# Nanobody substitutions at the surface of a RelE/StbE family toxin

The nanobody covered a largely hydrophobic helical face of its target, together with a neighbouring strand and loops. The target was a RelE/StbE family addiction module toxin from the Parcubacteria group. Binding was never measured; all structures and outcomes here came from computational prediction.

Target sequence: MLSVHYHKNFKKQFKRLPKNIQNKFGMKLAAFLSESYSMELNNHSLTGEWRGHRSIDITGDIRAVYKIENETNLLVAIGSHNQLYK

Starting nanobody: QVQLVESGGGLVQAGGSLRLSCAASGRTFSTNLLGWFRQAPGKEREFVAVVSQKSGSMDYAHSVKGRFTISRDNAKNTVYLQMNSLKPEDTAVYYCAVLNFNGPDQFEVYWGQGTQVTVSS

The two are predicted to dock like this:
Amino acid sequence: MLSVHYHKNFKKQFKRLPKNIQNKFGMKLAAFLSESYSMELNNHSLTGEWRGHRSIDITGDIRAVYKIENETNLLVAIGSHNQLYK
Amino acid sequence: QVQLVESGGGLVQAGGSLRLSCAASGRTFSTNLLGWFRQAPGKEREFVAVVSQKSGSMDYAHSVKGRFTISRDNAKNTVYLQMNSLKPEDTAVYYCAVLNFNGPDQFEVYWGQGTQVTVSS
């Protein structure tokens, strides 16, 4: 299974999410650790200010943002589409 | 301290169905997710399906969506995987898993011994 780490910013944002969204992240994490590019995650590269980062879908609106750093996956942000992107 | 016992594997013709069961015990681990993974020969273990203990929410790997159904009997701490329209590509050892998620730094996976599913053409 893949290796993941969490940025302090991600942890702060995560704690503010409703519990049902936190649980959904856990479910998506199970899929991510098995196959990060699986289609149900809608994994894609980001541009602009998030260049070098990737996005996965947690819910219809909630996204998690990560980057690959030293062959591990660093989760850096989580939030609604509007909170993360412009 | 979590014990997982899978059953229901076997040999089946393509297009057929199987139902896997997994009994989980060990109440000292409060489980919030139960799931199924599989490992085909020469491949890494892959996610199949997961169900939330509390909400009943479900998620599936794309390759099995519409064909497999995960379900749960809360009274028996048992999770099921109904596998329909089986294909030779579904041949694998299927593992039951307890995924104990208590936040980003507290995600643990406990595995069963696995049950063989073989789909012949």

Residues are numbered sequentially along each chain, not by an antibody scheme. At the start, the nanobody's CDR1 and CDR2 met the target around Met27, while CDR3 reached from target Tyr6 and Phe14 to Leu29 and Leu33. Each trial modified the working design, the best found up to that point, and was compared with it.

## Trial 1

The nanobody substitutions were serine 57 to histidine, aspartate 59 to glutamate and phenylalanine 101 to proline. Ser57 had touched target Met27, Asp59 had paired with target Lys28, and Phe101 had lain against target Phe14, Phe25, Gly26 and Leu29.

The variant was expected to be a much weaker binder and was dropped. Its placement was unreliable, but proline may have both removed hydrophobic bulk and distorted CDR3.

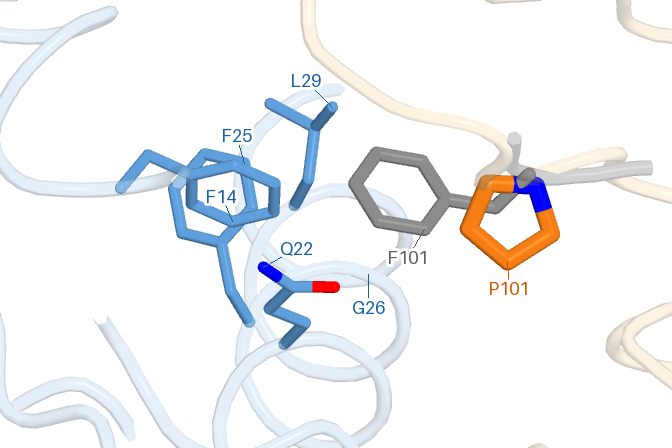
Phenylalanine 101 to proline, with the old side chain gray, the new one orange, and target Phe14, Phe25, Gly26 and Leu29 blue. Throughout, dashed lines are the polar contacts of just the one model drawn; the text goes by what most predictions agree on, which may be fewer bonds.

## Trial 2

This trial changed serine 57 to aspartate, beside target Met27, and phenylalanine 107 to valine, where the ring had covered target Leu29 and Leu33.

The result was a predicted loss, so the starting design remained. Asp57 kept its contact and formed a salt bridge with target Lys24, but Val107 reached only Leu29. Poorer coverage of the leucine pair may have outweighed the new charge pairing.

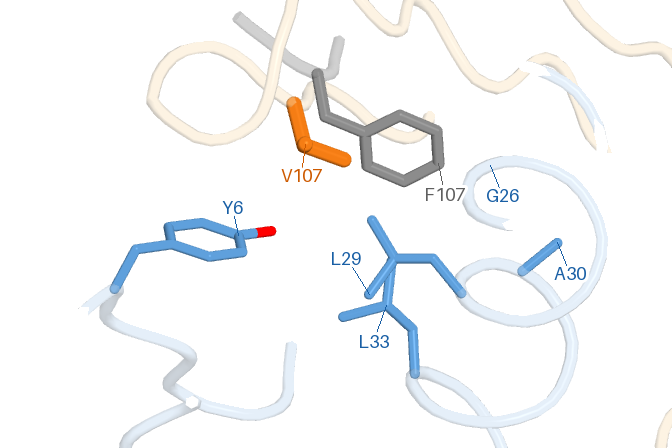
Phenylalanine 107 to valine, near target Leu29, Ala30 and Leu33.

## Trial 3

Two CDR3 substitutions were combined: phenylalanine 101 to isoleucine and proline 104 to leucine. Phe101 had occupied the target patch around Phe25. Pro104 had rested against target Tyr6, Phe10 and Phe14, with a backbone hydrogen bond to Tyr6.

The pair was predicted to be damaging and was not kept. No dependable binding geometry emerged. Although both replacements were hydrophobic, the loop may have needed the proline's rigidity.

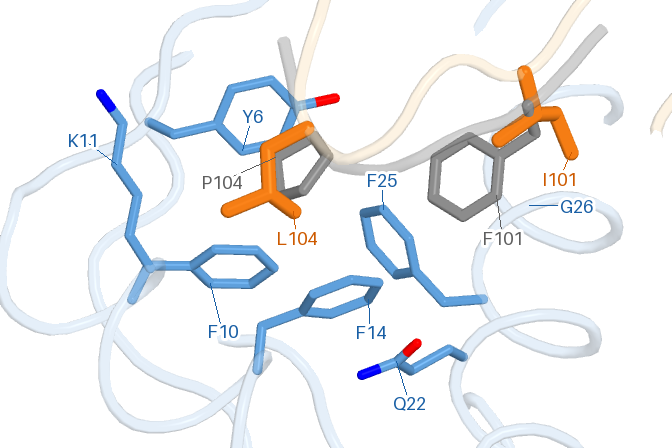
Proline 104 to leucine and phenylalanine 101 to isoleucine, with target Tyr6, Phe10, Phe14 and Phe25.

## Trial 4

The nanobody received leucine 33 to arginine, proline 104 to alanine and phenylalanine 107 to leucine. The original residues had touched, respectively, target Gly26 and Met27, the aromatic group around target Tyr6, and target Leu29 and Leu33.

A large predicted loss ruled the variant out, and its position on the target was uncertain. A charge on a nonpolar helix face or a looser CDR3 could have been responsible.

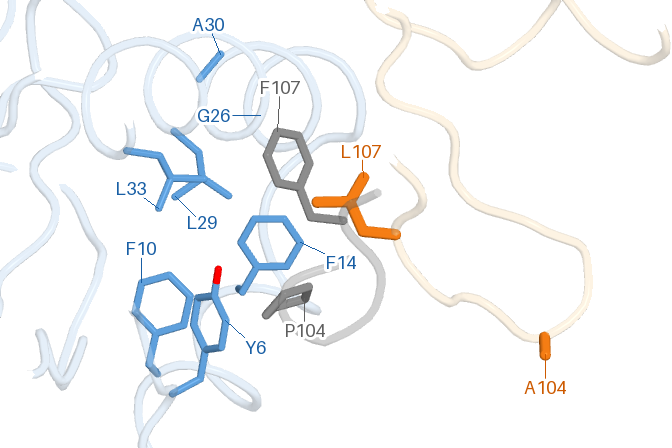
Phenylalanine 107 to leucine and proline 104 to alanine, overlaid on the earlier design's pose beside target Tyr6, Phe10, Phe14, Leu29 and Leu33.

## Trial 5

Aspartate 105 to glutamate lengthened the partner of target Lys11, and phenylalanine 107 to leucine replaced the ring over target Leu29 and Leu33.

Though conservative, the combination was predicted to be severely damaging and was discarded. The complex could not be modelled with confidence, so no contacts were available to explain the result.

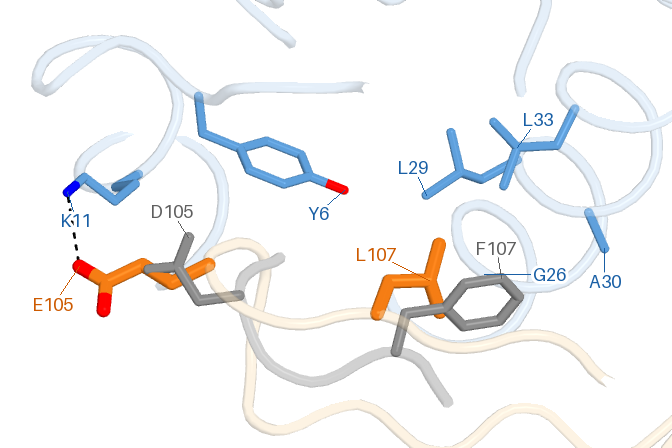
Phenylalanine 107 to leucine and aspartate 105 to glutamate, with target Lys11, Leu29 and Leu33.

## Trial 6

The substitutions were leucine 33 to methionine, valine 50 to tryptophan and phenylalanine 107 to histidine. Nanobody Leu33 and Val50 had both touched target Met27, the former also meeting Gly26, while Phe107 had covered the target's leucine pair.

This variant was expected to be a far weaker binder and was set aside. Its pose was unresolved. Tryptophan may have crowded the helix, and histidine was probably a poor partner for leucines.

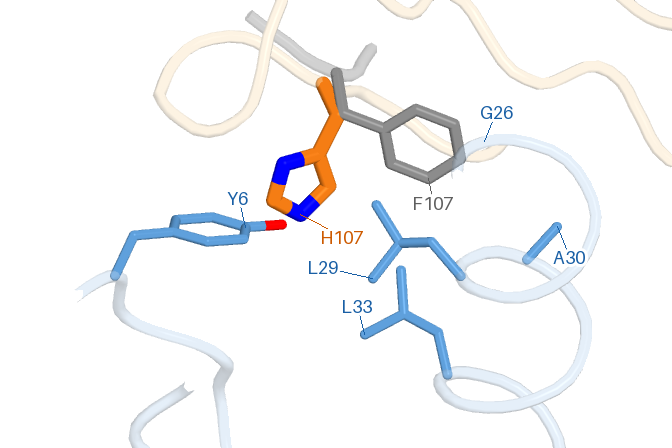
Phenylalanine 107 to histidine, near target Leu29, Ala30 and Leu33.

## Trial 7

This trial combined leucine 33 to phenylalanine, serine 52 to aspartate and glutamine 106 to glycine. Nanobody Leu33 had contacted target Gly26 and Met27, Ser52 had only grazed Met27, and Gln106 had no lasting partner.

The set was predicted to be advantageous and became the working design. Phe33 extended its coverage to target Asn23, Asp52 brushed Asn23 and Met27, and Gly106 stayed clear of the target. Nanobody Pro104 also reached target Lys11. A flat ring plausibly suited the space above Gly26, which has no side chain, although its effect was not isolated.

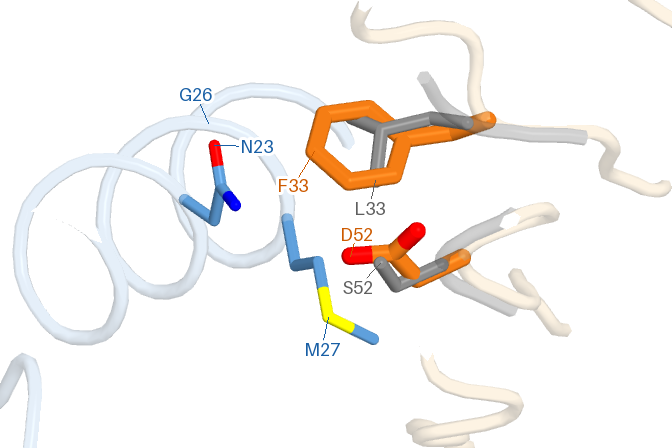
Leucine 33 to phenylalanine and serine 52 to aspartate, with target Asn23, Gly26 and Met27.

## Trial 8

Serine 55 to glycine, serine 57 to aspartate and asparagine 102 to tryptophan were made together. Of the three original residues, only Ser57 had a steady contact, with target Met27.

The outcome was a predicted gain, and all three were carried forward. The nanobody shifted on the target. Trp102 lay against target Tyr6 and Phe14, Asp57 and Asp52 hydrogen-bonded to target Asn23, and Gly55 made no contact. Nanobody Phe101 left Phe14, and Asp59 lost its salt bridge to target Lys28. The new aromatic contact and hydrogen bonds probably compensated for these losses.

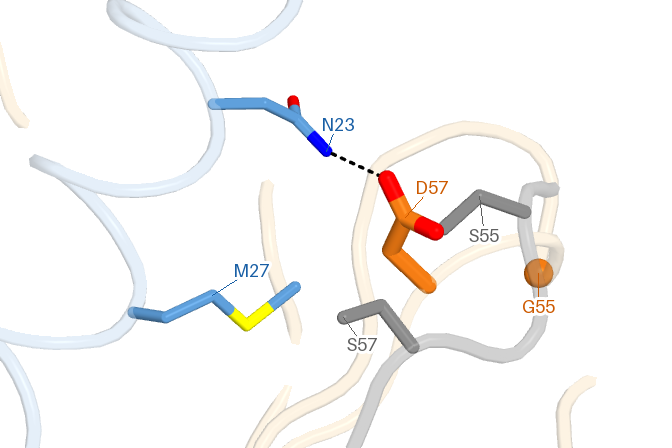
Serine 57 to aspartate and serine 55 to glycine, near target Asn23 and Met27.

## Trial 9

The next substitutions were aspartate 105 to proline and phenylalanine 107 to leucine. In the shifted pose, Asp105 had a backbone hydrogen bond to target His5. Phe107 had touched target Val4, Leu29 and Leu33, with a hydrogen bond between its backbone and that of Val4.

The variant was expected to be a stronger binder and replaced the working design. Pro105 rested against His5 in place of the hydrogen bond, and Leu107 preserved all its predecessor's contacts. Proline may have stiffened the loop along the target strand. Leu107 had accompanied predicted losses in trials 4 and 5, so its effect seemed to depend on the pose or the other substitutions.

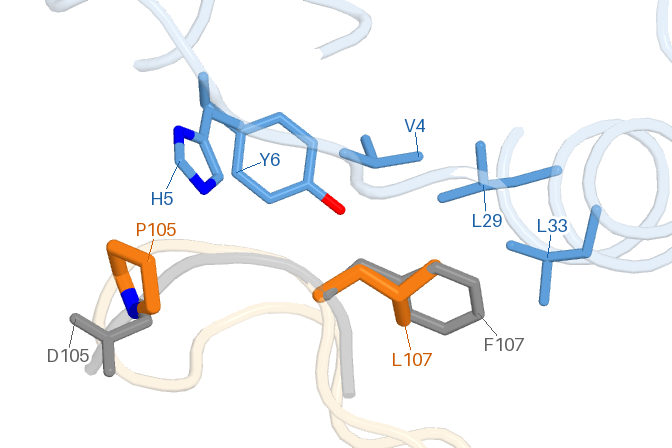
Phenylalanine 107 to leucine and aspartate 105 to proline, with target Val4, His5, Leu29 and Leu33.

## Trial 10

This trial made phenylalanine 33 to tyrosine, methionine 58 to isoleucine and tryptophan 102 to arginine. Phe33 had covered target Asn23, Gly26 and Met27, Met58 had skimmed Met27, and Trp102 had met target Tyr6 and Phe14.

The predicted loss was large, and the variant was rejected. Tyr33 added hydrogen bonds to Asn23 and Ile58 remained peripheral, but Arg102 found no stable partner. The pose moved, and nanobody Phe101 lost its backbone hydrogen bond to Tyr6. Uncovering the target's aromatic patch was a likely contributor.

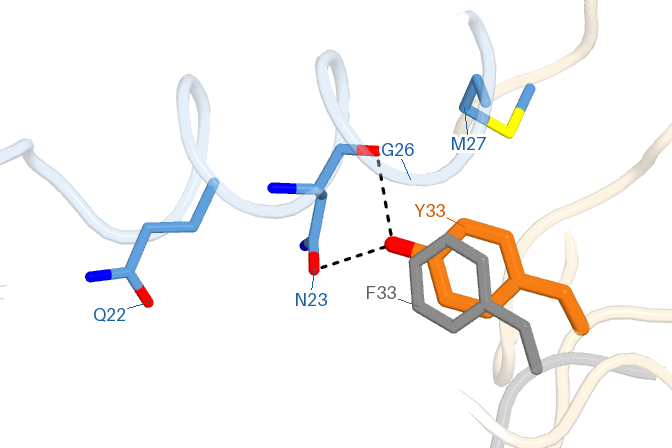
Phenylalanine 33 to tyrosine, with target Asn23, Gly26 and Met27.

## Trial 11

Phenylalanine 33 to tyrosine was now joined by valine 51 to aspartate and aspartate 59 to glutamate. Phe33 had spanned target Asn23, Gly26 and Met27. Asp59 had touched Met27, and Val51 had done so only lightly.

The combination was predicted to be highly damaging and was not retained. Tyr33 hydrogen-bonded to Asn23 and Glu59 paired with target Lys28, while Asp51 had no steady contact. These contacts did not explain the outcome. A charge at position 51, which usually faces into a nanobody, may have disturbed CDR2.

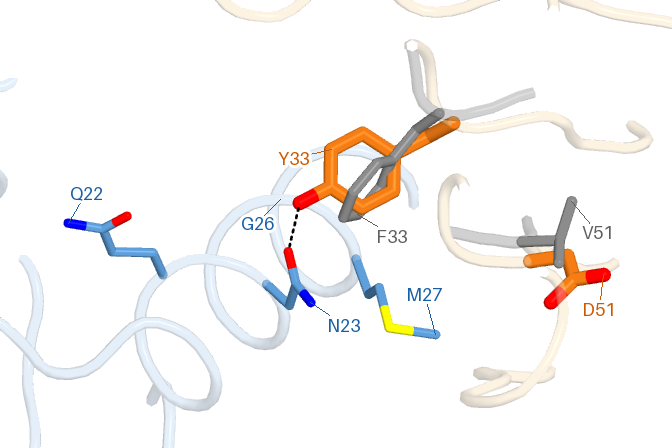
Phenylalanine 33 to tyrosine and valine 51 to aspartate, near target Asn23, Gly26 and Met27.

## Trial 12

The substitutions were methionine 58 to threonine, at the edge of target Met27, and phenylalanine 101 to leucine. Phe101 had touched target Gly26 and Leu29, with a backbone hydrogen bond to target Tyr6.

A much weaker binder was expected, so the working design stood. Thr58 stayed marginal. Leu101 contacted target Phe14, Phe25 and Gly26 but lacked the hydrogen bond, and nanobody Trp102 lost contact with Tyr6. CDR3 appeared to have slipped from the strand, though either substitution could have caused this.

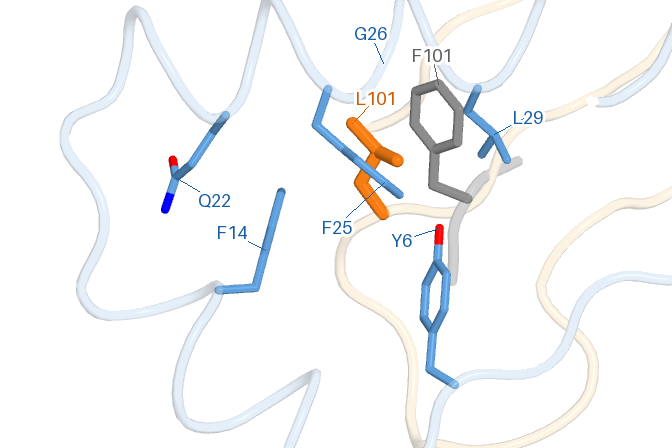
Phenylalanine 101 to leucine, among target Tyr6, Phe14, Phe25, Gly26 and Leu29.

## Trial 13

Phenylalanine 101 to isoleucine was paired with leucine 107 to glycine. Both original residues had touched target Leu29 and made backbone hydrogen bonds to the target strand, Phe101 at Tyr6 and Leu107 at Val4. Leu107 had also covered the target's Val4 and Leu33.

The pair gave a large predicted loss and was dropped. Ile101 met target Phe14 and Phe25, Gly107 had no persistent contact, and both hydrogen bonds disappeared. Nanobody Trp102 also left Tyr6. Removing the side chain at 107 probably helped loosen the loop from the strand.

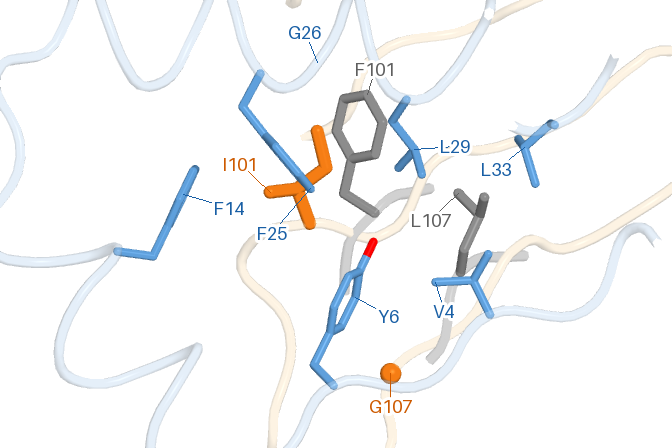
Phenylalanine 101 to isoleucine and leucine 107 to glycine, with target Val4, Tyr6, Phe25, Leu29 and Leu33.

## Trial 14

This trial combined glutamine 53 to proline with phenylalanine 101 to leucine. Gln53 had brushed target Asn23, while Phe101 had contacted target Gly26 and Leu29 and hydrogen-bonded through its backbone to Tyr6.

The variant was predicted to be advantageous and became the working design. Leu101 touched target Phe25 and, unlike in trial 12, kept the hydrogen bond. Pro53 remained peripheral, but nanobody Asp52 settled against Asn23 and framework Phe47 reached target Tyr37. Nanobody Glu44 also approached the like-charged target Glu35. Proline may have steadied CDR2, and the contrast with trial 12 suggested that the accompanying substitution mattered.

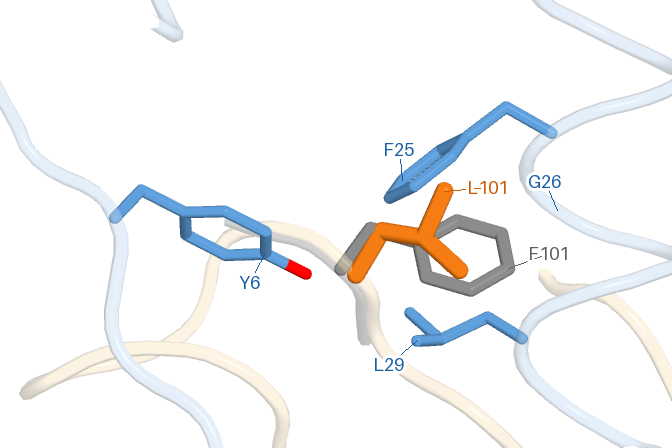
Phenylalanine 101 to leucine, with target Tyr6, Phe25, Gly26 and Leu29.

## Trial 15

The nanobody received phenylalanine 33 to leucine, valine 50 to alanine and aspartate 57 to glutamate. Phe33 had covered target Asn23, Gly26 and Met27, Val50 had touched target Met27 and Ala30, and Asp57 had hydrogen-bonded to Asn23.

The set was predicted to be strongly damaging and was discarded. Nanobody Leu33 no longer reached Asn23, Ala50 lost Ala30, and Glu57 only grazed target Lys24 and Met27. Nanobody Asp52 also lost its hydrogen bond. Thinner helix coverage and the release of Asn23 probably both contributed.

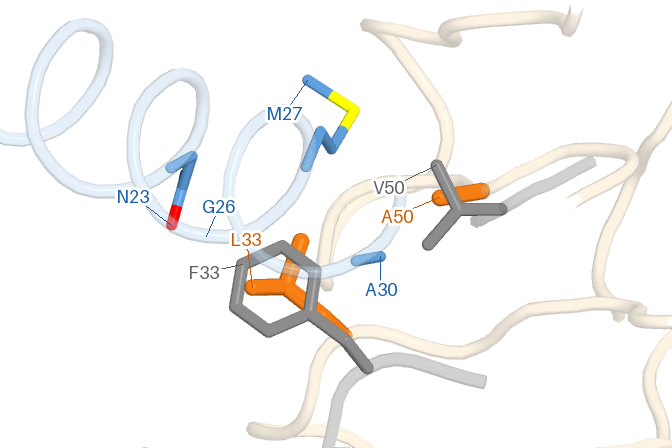
Phenylalanine 33 to leucine and valine 50 to alanine, with target Asn23, Gly26, Met27 and Ala30.

## Trial 16

The substitutions were aspartate 52 to serine, proline 105 to valine and leucine 107 to phenylalanine. Asp52 had hydrogen-bonded to target Asn23, Pro105 had touched target His5, and Leu107 had engaged target Val4, Leu29 and Leu33.

The variant was expected to be a weaker binder and was not adopted. Val105 and Phe107 kept the earlier contacts, and Phe107 added target Tyr6. However, Ser52 made only slight contact, and nanobody Asp59 lost a salt bridge to target Lys28 that the working design had regained. The missing polar contacts or a more flexible CDR3 may have been the cause.

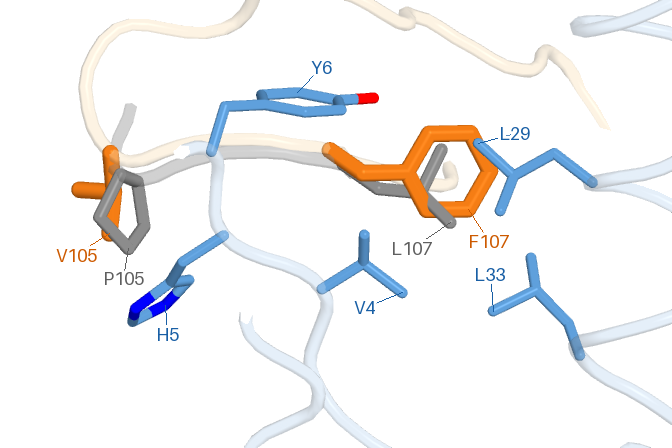
Leucine 107 to phenylalanine and proline 105 to valine, with target Val4, His5, Tyr6, Leu29 and Leu33.

## Trial 17

Phenylalanine 33 to serine was combined with proline 53 to serine and methionine 58 to isoleucine. Phe33 had lain across target Asn23, Gly26 and Met27, whereas Pro53 and Met58 had lightly touched Asn23 and Met27, respectively.

A large predicted loss left the working design unchanged. Neither serine held a contact, Ile58 stayed marginal, and nanobody Asp52 lost its hydrogen bond to Asn23. Replacing the ring with a small polar group probably left the helix face uncovered.

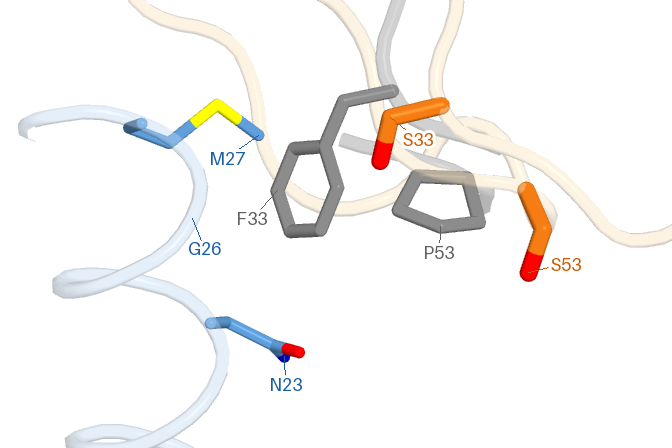
Phenylalanine 33 to serine and proline 53 to serine, near target Asn23, Gly26 and Met27.

## The resulting design

The best design was that of trial 14, which also carried the substitutions from trials 7, 8 and 9. It was expected to be a much stronger binder than the starting nanobody, and its interface was modelled with confidence.

Final nanobody: QVQLVESGGGLVQAGGSLRLSCAASGRTFSTNFLGWFRQAPGKEREFVAVVDPKGGDMDYAHSVKGRFTISRDNAKNTVYLQMNSLKPEDTAVYYCAVLNLWGPPGLEVYWGQGTQVTVSS

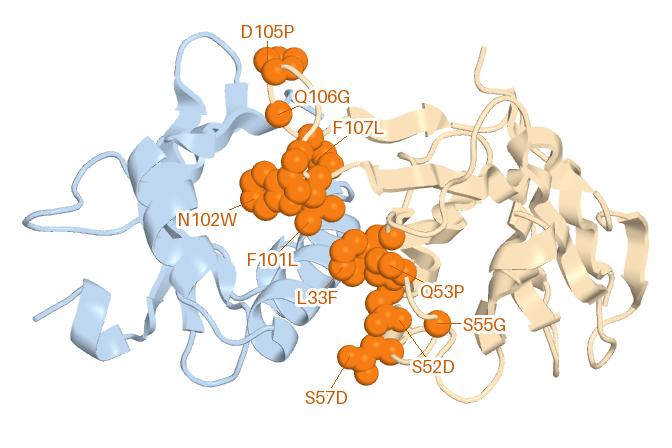
The whole final complex, with the target pale blue, the nanobody pale orange, and side chains that differ from the start as orange spheres.

## What the predictions favored

Because substitutions always came in groups, the preferences at single positions were inferences. Along the target helix, the predictions favored nonpolar cover: nanobody Phe33 over Gly26 and Met27, with Val50, Leu99 and Phe47 around Ala30. Short acidic side chains suited the polar edge, where nanobody Asp52 and Asp57 hydrogen-bonded to target Asn23 and Asp59 paired with target Lys28.

In CDR3, they favored a large aromatic residue at 102 against target Tyr6 and Phe14, and a leucine-sized hydrophobic residue at 107 against target Val4, Leu29 and Leu33. Leucine at 101 suited target Phe25 when the loop stayed in place. Backbone hydrogen bonds from nanobody positions 101 and 107 held the target strand, and prolines at 53, 104 and 105 may have helped shape the loops.

The predictions argued against small or charged residues at nanobody positions 33 and 102, valine or glycine at 107, and a charge at 51. Every variant that replaced nanobody Met58 was also a predicted loss, despite that residue's slight contact. Added hydrogen bonds or salt bridges did not rescue variants that gave up hydrophobic coverage.